Ribosome-binding factor A is a bacterial protein that helps the small ribosomal subunit mature. The site bound here, by an antibody Fv, consisted mainly of a helix bearing acidic and hydrophobic side chains and the loop that follows it.

Target sequence: MESLRLKKIESTYKDTMTELLLTSVSDPFLHDVQITEIKISPDLHQARVYFYIADRTREREVLKGFRRSKGFLKKELSVRVQLRYVPDLDFFYDDQVEKNQKMDELFRQINHPK

Starting Fv: VH: QVQLQQSGAEVKKPGSSVKVSCKASGGTFSSNVISWVRQAPGQGLEWMGGIFPRLGHANYAQKFQGRVTITADESTSTAYMELSSLRSEDTAVYYCAQISRRQRGLGYWGKGTLVTVSS VL: SYVLTQPPSASGTPGQRVAISCSGSNSNIGFNLIHWYQQLPGAAPKLLIYSNNNRPSGVPDRFSGSNSGTSASLAISRLQSEDEADYYCAAIDHNLRGWVFGGGTKVTVL

The two are predicted to dock like this:
Amino acid sequence: MESLRLKKIESTYKDTMTELLLTSVSDPFLHDVQITEIKISPDLHQARVYFYIADRTREREVLKGFRRSKGFLKKELSVRVQLRYVPDLDFFYDDQVEKNQKMDELFRQINHPK
Amino acid sequence: QVQLQQSGAEVKKPGSSVKVSCKASGGTFSSNVISWVRQAPGQGLEWMGGIFPRLGHANYAQKFQGRVTITADESTSTAYMELSSLRSEDTAVYYCAQISRRQRGLGYWGKGTLVTVSS
Amino acid sequence: SYVLTQPPSASGTPGQRVAISCSGSNSNIGFNLIHWYQQLPGAAPKLLIYSNNNRPSGVPDRFSGSNSGTSASLAISRLQSEDEADYYCAAIDHNLRGWVFGGGTKVTVL
């Protein structure tokens, strides 16, 4: 029951943050960032926001952009999702996407050795 | 790449409605924004509104509020724009456009749908 | 009138540099990223410059963008006959909660 509600909240946050990045957030450091996953603590006070960018050398730039945009993002999430608690946001690069891409490249090389 | 295919040209009488479709292929539809932009003959570009399909969130320019309805069908990757109470000044080419997620600009455009409103 | 202000026309000869201004406000250019669109005769607009000064793949480096405060500029260096088109600046306006465009600048290559 509570786990299913938490999953819905996480999904709504992910979709809402994606919409905000496309329509409202204008920080140039965030122009190519994708949200891959949001995990929210059971007490709803903390959210881990995972992101991906194709050029990982820009990770520090993106983190700076998120820090500048955090207040705006929290305000908009509180208005659009209408939760009793607005979790604090922490941002992390999603290196699982990068690991999966490397495994796919290796798989292609093995099956197409040329 | 993303391609946007719009429905064909239409001729309408004043007071009627028009519904233009925009089918997306080759990209992400549900978690992206589709906008509608019109251009009257010899005039500039005018944003009408847009939609984020997964959340069903449509937003409209104030000028068109109450006359325009923008919807999306995720199963067919198709957005729709319906403009009601048509007047002669609504004669224009109507474009759909999708945000390029990596660039945040309107990176993909349909070819446009000419809507002519005349008696 | 248009929320963003552009000159209605600009011209140059092949090889020259042409610049197009775009004037806005704190709620659009001064807050959000500015983009530029090229519209060839009879065609849909095409994204030419995104996020102030970046070129999409396939756009020649003779196109460049800049911005300062509530103003932006598109420059076309080494002007060519195929650059004859209409050019629009655009940004999201946070007060109007949507896209705003300039009125367009017709570039003529003499």

None of these antibodies was made or assayed; all structures and binding effects were computed. The prefixes H: and L: mark the heavy and light chains, each numbered sequentially, and unprefixed residues belong to the target.

Initially, CDR-H2 covered the helix from Asp15 to Glu19, CDR-H3 reached from Leu22 to the loop around His31, and CDR-L1 met Ser26 and Pro28. Each candidate was built on the running best and judged against it, and only improvements were carried forward.

The first candidate, H:p.Arg54Asn/H:p.Arg102Gln/L:p.Phe31Asn, greatly reduced predicted binding. H:Arg54 had formed a salt bridge with Asp15, H:Arg102 had rested against Asp32, and the L:Phe31 backbone had hydrogen-bonded to Ser26. No reliable complex emerged. Removing two positive charges beside acidic residues was a plausible cause, although no substitution was isolated.

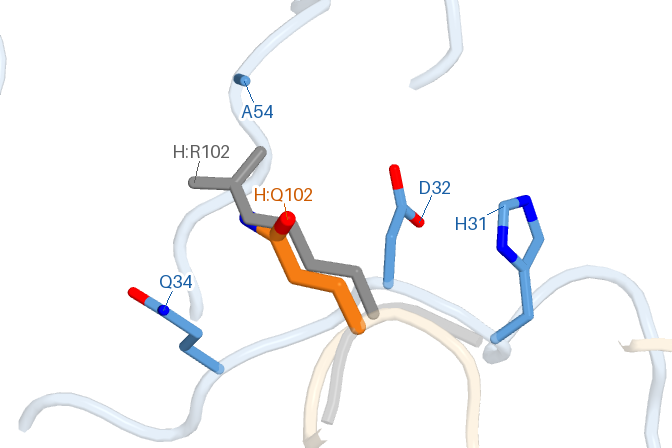
H:p.Arg102Gln near His31, Asp32 and Gln34, with the old side chain gray, the new one orange and target residues blue. Here and below, any dashes link polar atoms that lie close in one sampled model; some don't hold up in repeat predictions, and the text doesn't count them.

With H:p.Phe52Leu/H:p.Arg54Lys, computed binding went down sharply. The H:Phe52 ring had lain across Asp15, Thr18 and Glu19, and the altered Fv could not be placed with confidence. Leucine preserves hydrophobicity and lysine charge, so the flat ring, arginine's forked hydrogen-bonding group or both may have mattered.

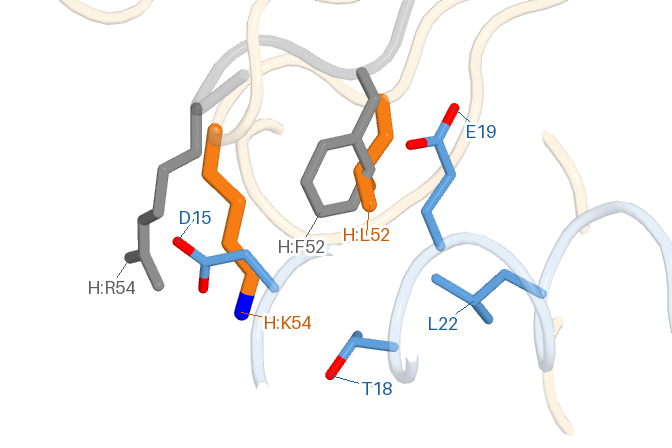
H:p.Phe52Leu/H:p.Arg54Lys beside Asp15, Thr18, Glu19 and Leu22.

H:p.Arg104Glu underperformed severely in silico. This CDR-H3 arginine had hydrogen-bonded to the backbone of Leu21, Leu30, His31 and Val33. Glutamate cannot donate such bonds and would repel carbonyl oxygens, which probably explained the lack of a credible binding mode.

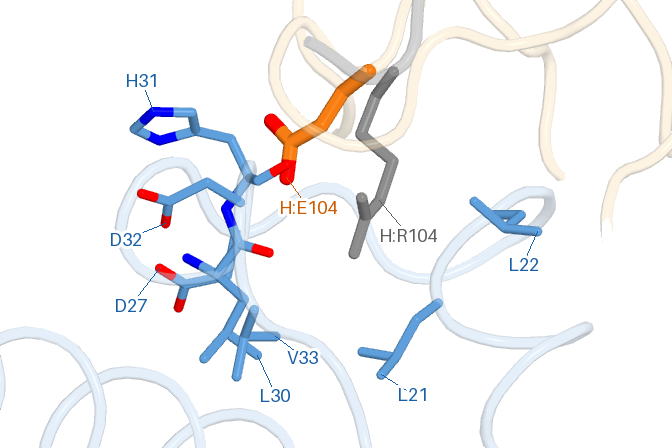
H:p.Arg104Glu laid onto the earlier pose, among Leu21, Leu30, His31 and Val33.

At the same position, H:p.Arg104Val reduced predicted binding. Valine kept contact with His31 but lost the backbone bonds and the reach to Leu21 and Leu22. A short neutral side chain seemed less disruptive than an acid, yet no replacement for a long hydrogen-bond donor.

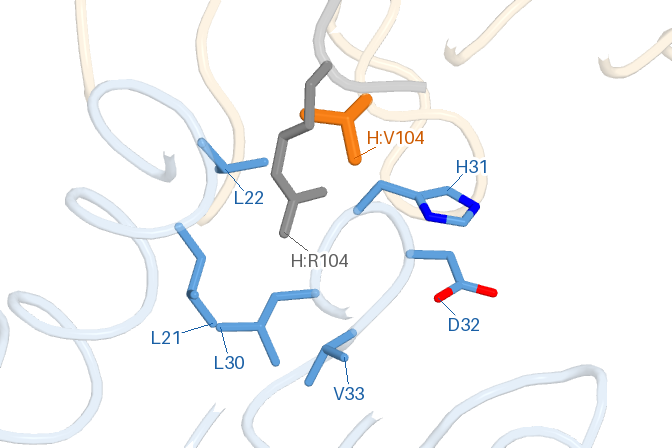
H:p.Arg104Val with Leu21, Leu22 and Leu30 through Val33.

H:p.Arg101Ile improved predicted binding and became the running best. Arginine had leaned on Leu22, whereas isoleucine met Gln34; elsewhere, L:Phe31 settled against Ser26. A compact hydrophobic residue may have fitted this edge of the site better than a flexible, charged one.

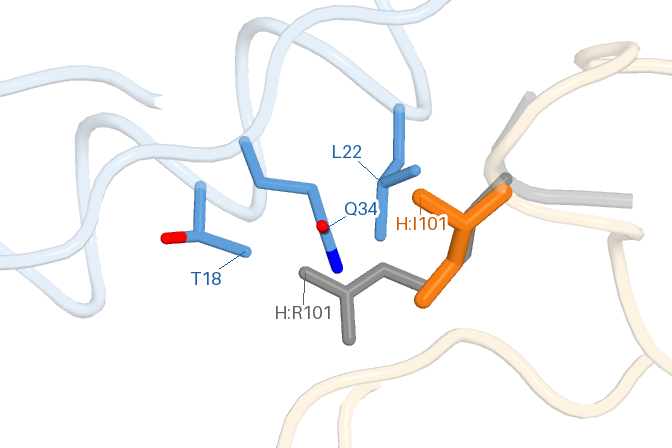
H:p.Arg101Ile near Thr18, Leu22 and Gln34.

With H:p.Gln103Thr/L:p.Phe31Ser, computed binding went up, and both substitutions were kept. H:Thr103 only grazed His31, as glutamine had. L:Ser31 retained the backbone hydrogen bond to Ser26 but gave up phenylalanine's packing there. These contacts did not explain the gain.

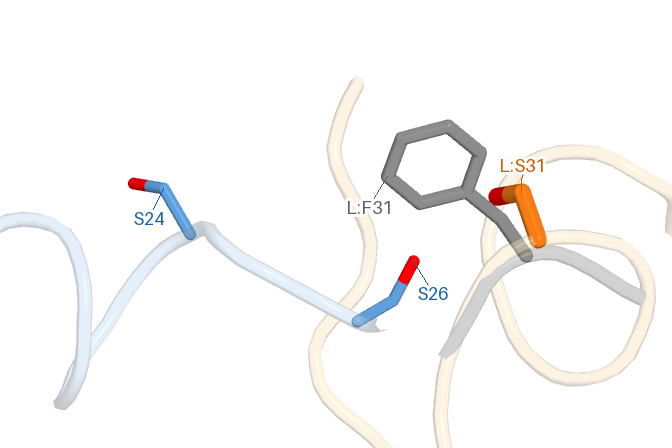
L:p.Phe31Ser beside Ser24 and Ser26.

The candidate H:p.Ser31Gly/H:p.Phe52Tyr underperformed by a wide margin in silico. H:Ser31 had only brushed Thr18 and Leu22, while H:Phe52 had sat directly on the helix. Tyrosine's hydroxyl might have been hard to accommodate, or glycine might have loosened CDR-H1; there was no dependable structure to distinguish the two.

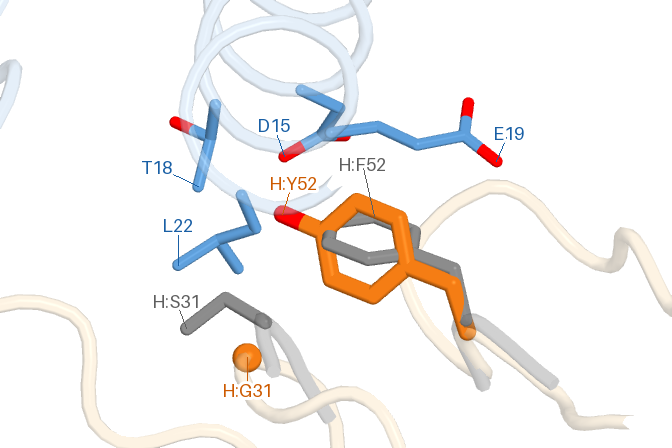
H:p.Ser31Gly/H:p.Phe52Tyr laid onto the earlier pose, by Asp15, Thr18, Glu19 and Leu22.

L:p.Ser51Pro left predicted binding essentially unchanged and was not retained. Proline preserved this CDR-L2 contact with His31 and added a backbone hydrogen bond to it. However, the bonds from H:Arg104 to Leu30 and from L:Ser31 to Ser26 disappeared, and L:Asn32 shifted its packing from Ser26 to Pro28. Gains and losses apparently cancelled.

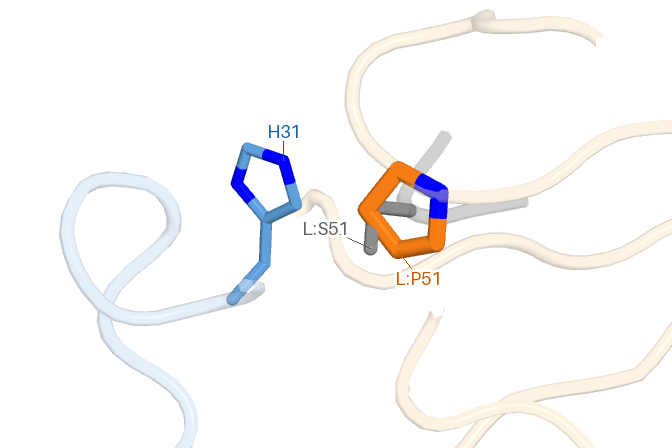
L:p.Ser51Pro next to His31.

After H:p.Phe52Asn/H:p.Leu55Phe, computed binding went down steeply. Both original residues had touched Asp15 and Glu19, with H:Phe52 also covering Thr18, and the new arrangement was uncertain. A small polar residue probably surrendered that cover, and a ring elsewhere in CDR-H2 did not rescue the candidate.

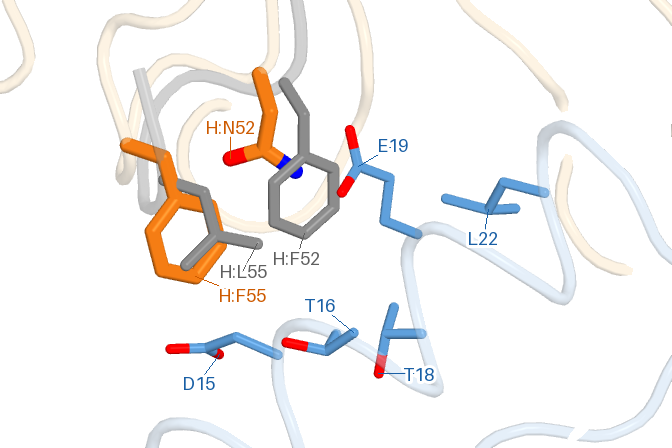
H:p.Phe52Asn/H:p.Leu55Phe laid onto the earlier pose, along Asp15, Thr16, Thr18 and Glu19.

H:p.Ser31Asn/H:p.Ser100Thr/L:p.Leu33Thr outperformed the running best in silico and replaced it. H:Asn31 remained peripheral, and H:Thr100 came just within reach of Leu22. Where leucine had lain against Ser26 and Pro28, L:Thr33 kept the Pro28 contact and bonded backbone to backbone with Ser26. H:Ile101 made a similar bond with Asp32, and both it and H:Phe52 gained contact with Leu22. Meanwhile H:Phe52 left Asp15, and H:Arg104 released Leu21. Better backbone pairing and burial of Leu22 may have outweighed these losses, but no single substitution could be credited.

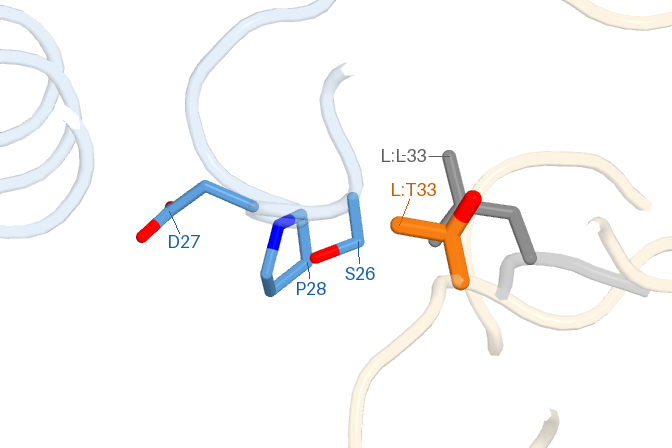
L:p.Leu33Thr alongside Ser26, Asp27 and Pro28.

For L:p.Asn32Val/L:p.His94Leu, predicted binding was greatly reduced. L:Asn32 had contacted Ser26, and L:His94 had reached Phe72; their nonpolar replacements merely skimmed the region around Ser26. The Fv shifted, losing the backbone bonds of H:Ile101 and H:Arg102 with Asp32, and the H:Arg104 bond to Val25. These polar light-chain residues may therefore have helped hold CDR-H3 in register.

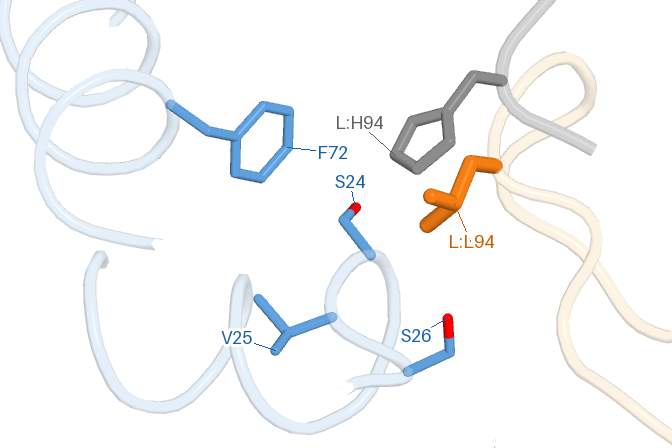
L:p.His94Leu with Ser24, Val25, Ser26 and Phe72.

H:p.Phe52Met/L:p.Asn54Glu sent computed binding far down. H:Phe52 had spanned Thr18, Glu19 and Leu22, whereas L:Asn54 had scarcely reached His31. No trustworthy complex resulted. Flexible methionine may have been a poor stand-in for the ring, though added negative charge near an acidic site could also have contributed.

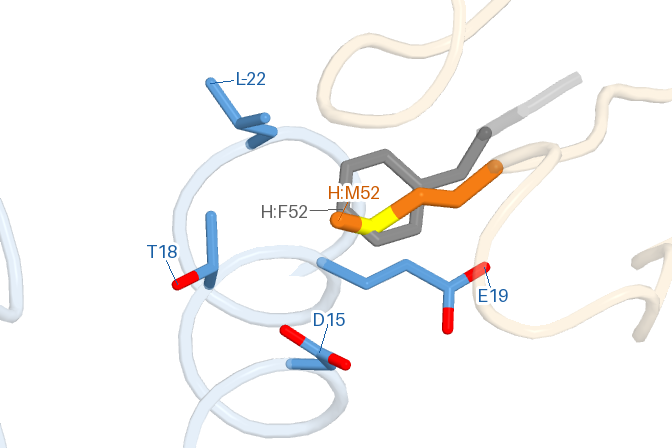
H:p.Phe52Met facing Asp15, Thr18, Glu19 and Leu22.

H:p.Ile99Leu/L:p.Asn52Ser heavily underperformed in silico. H:Leu99 pressed more closely on Leu22 than isoleucine had, while L:Ser52 lost a marginal contact with Pro28. Such small differences did not account for so large a decline.

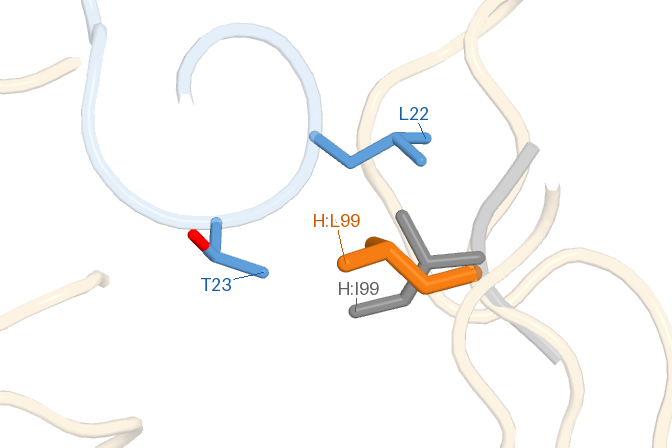
H:p.Ile99Leu beside Leu22 and Thr23.

With L:p.Ser31Phe/L:p.Trp99Thr, predicted binding was improved, and the pair was adopted. The restored L:Phe31 lay loosely along Ser26 to Pro28 without serine's backbone bond, and neither L:Trp99 nor L:Thr99 held a steady target contact. The benefit seemed indirect: L:Thr33 and L:His94 gained hydrogen bonds to Ser26, while L:Thr33 left Pro28 and L:Ile92 moved from Thr23 to Ser24.

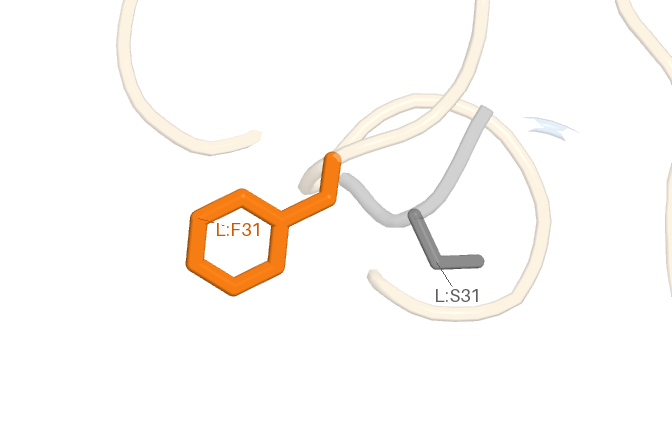
L:p.Ser31Phe, with no target residue close enough to be drawn.

H:p.His57Lys/L:p.Tyr50Asp drastically reduced predicted binding. H:His57 had hydrogen-bonded to Glu19, and the framework residue L:Tyr50 had rested against His31. Although lysine could in principle pair with Glu19, no convincing complex formed. Losing either ring, or adding an acid near the target loop, might have been responsible.

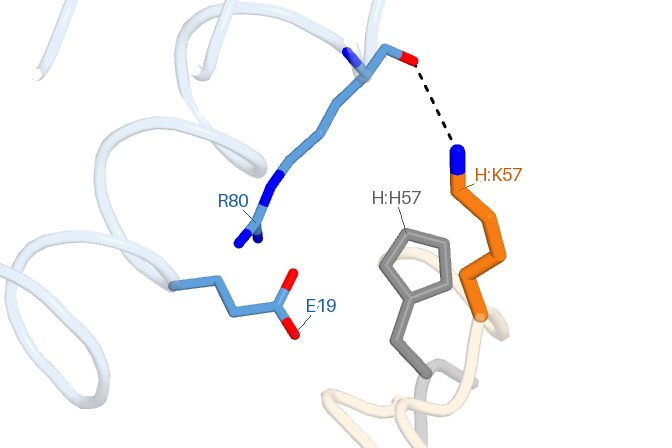
H:p.His57Lys near Glu19 and Arg80.

The best design overall carried H:p.Ser31Asn/H:p.Ser100Thr/H:p.Arg101Ile/H:p.Gln103Thr/L:p.Leu33Thr/L:p.Trp99Thr. Its interface was modelled with confidence, and its predicted binding was greatly improved over the start.

Final Fv: VH: QVQLQQSGAEVKKPGSSVKVSCKASGGTFSNNVISWVRQAPGQGLEWMGGIFPRLGHANYAQKFQGRVTITADESTSTAYMELSSLRSEDTAVYYCAQITIRTRGLGYWGKGTLVTVSS VL: SYVLTQPPSASGTPGQRVAISCSGSNSNIGFNTIHWYQQLPGAAPKLLIYSNNNRPSGVPDRFSGSNSGTSASLAISRLQSEDEADYYCAAIDHNLRGTVFGGGTKVTVL

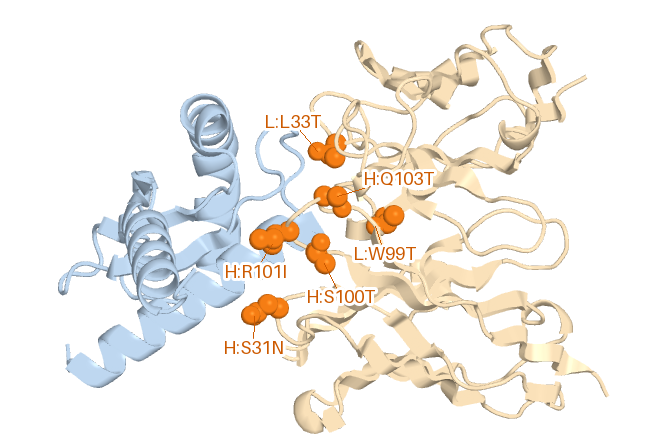
The final complex, with the target pale blue, the binder pale orange and side chains that differ from the start as orange spheres.

On the helix, the predictions favored hydrophobic cover for Leu22 from H:Val33, H:Phe52, H:Ile99 and H:Ile101, bordered by polar partners for the acids: H:Arg54 for Asp15 and H:His57 for Glu19. Along the loop they favored hydrogen bonding, with the long donor H:Arg104 reaching the target backbone, the CDR-H3 main chain pairing with Asp32, and polar L:Asn32, L:Thr33 and L:His94 surrounding Ser26. The aromatic L:Tyr50 flanked His31.

The clearest thing to avoid was an acidic or short hydrophobic residue in place of H:Arg104. Every candidate that replaced H:Phe52 or H:Arg54, even conservatively, also fared far worse in silico, as did those that introduced acids or made L:Asn32 and L:His94 nonpolar, although these warnings rested largely on combined substitutions.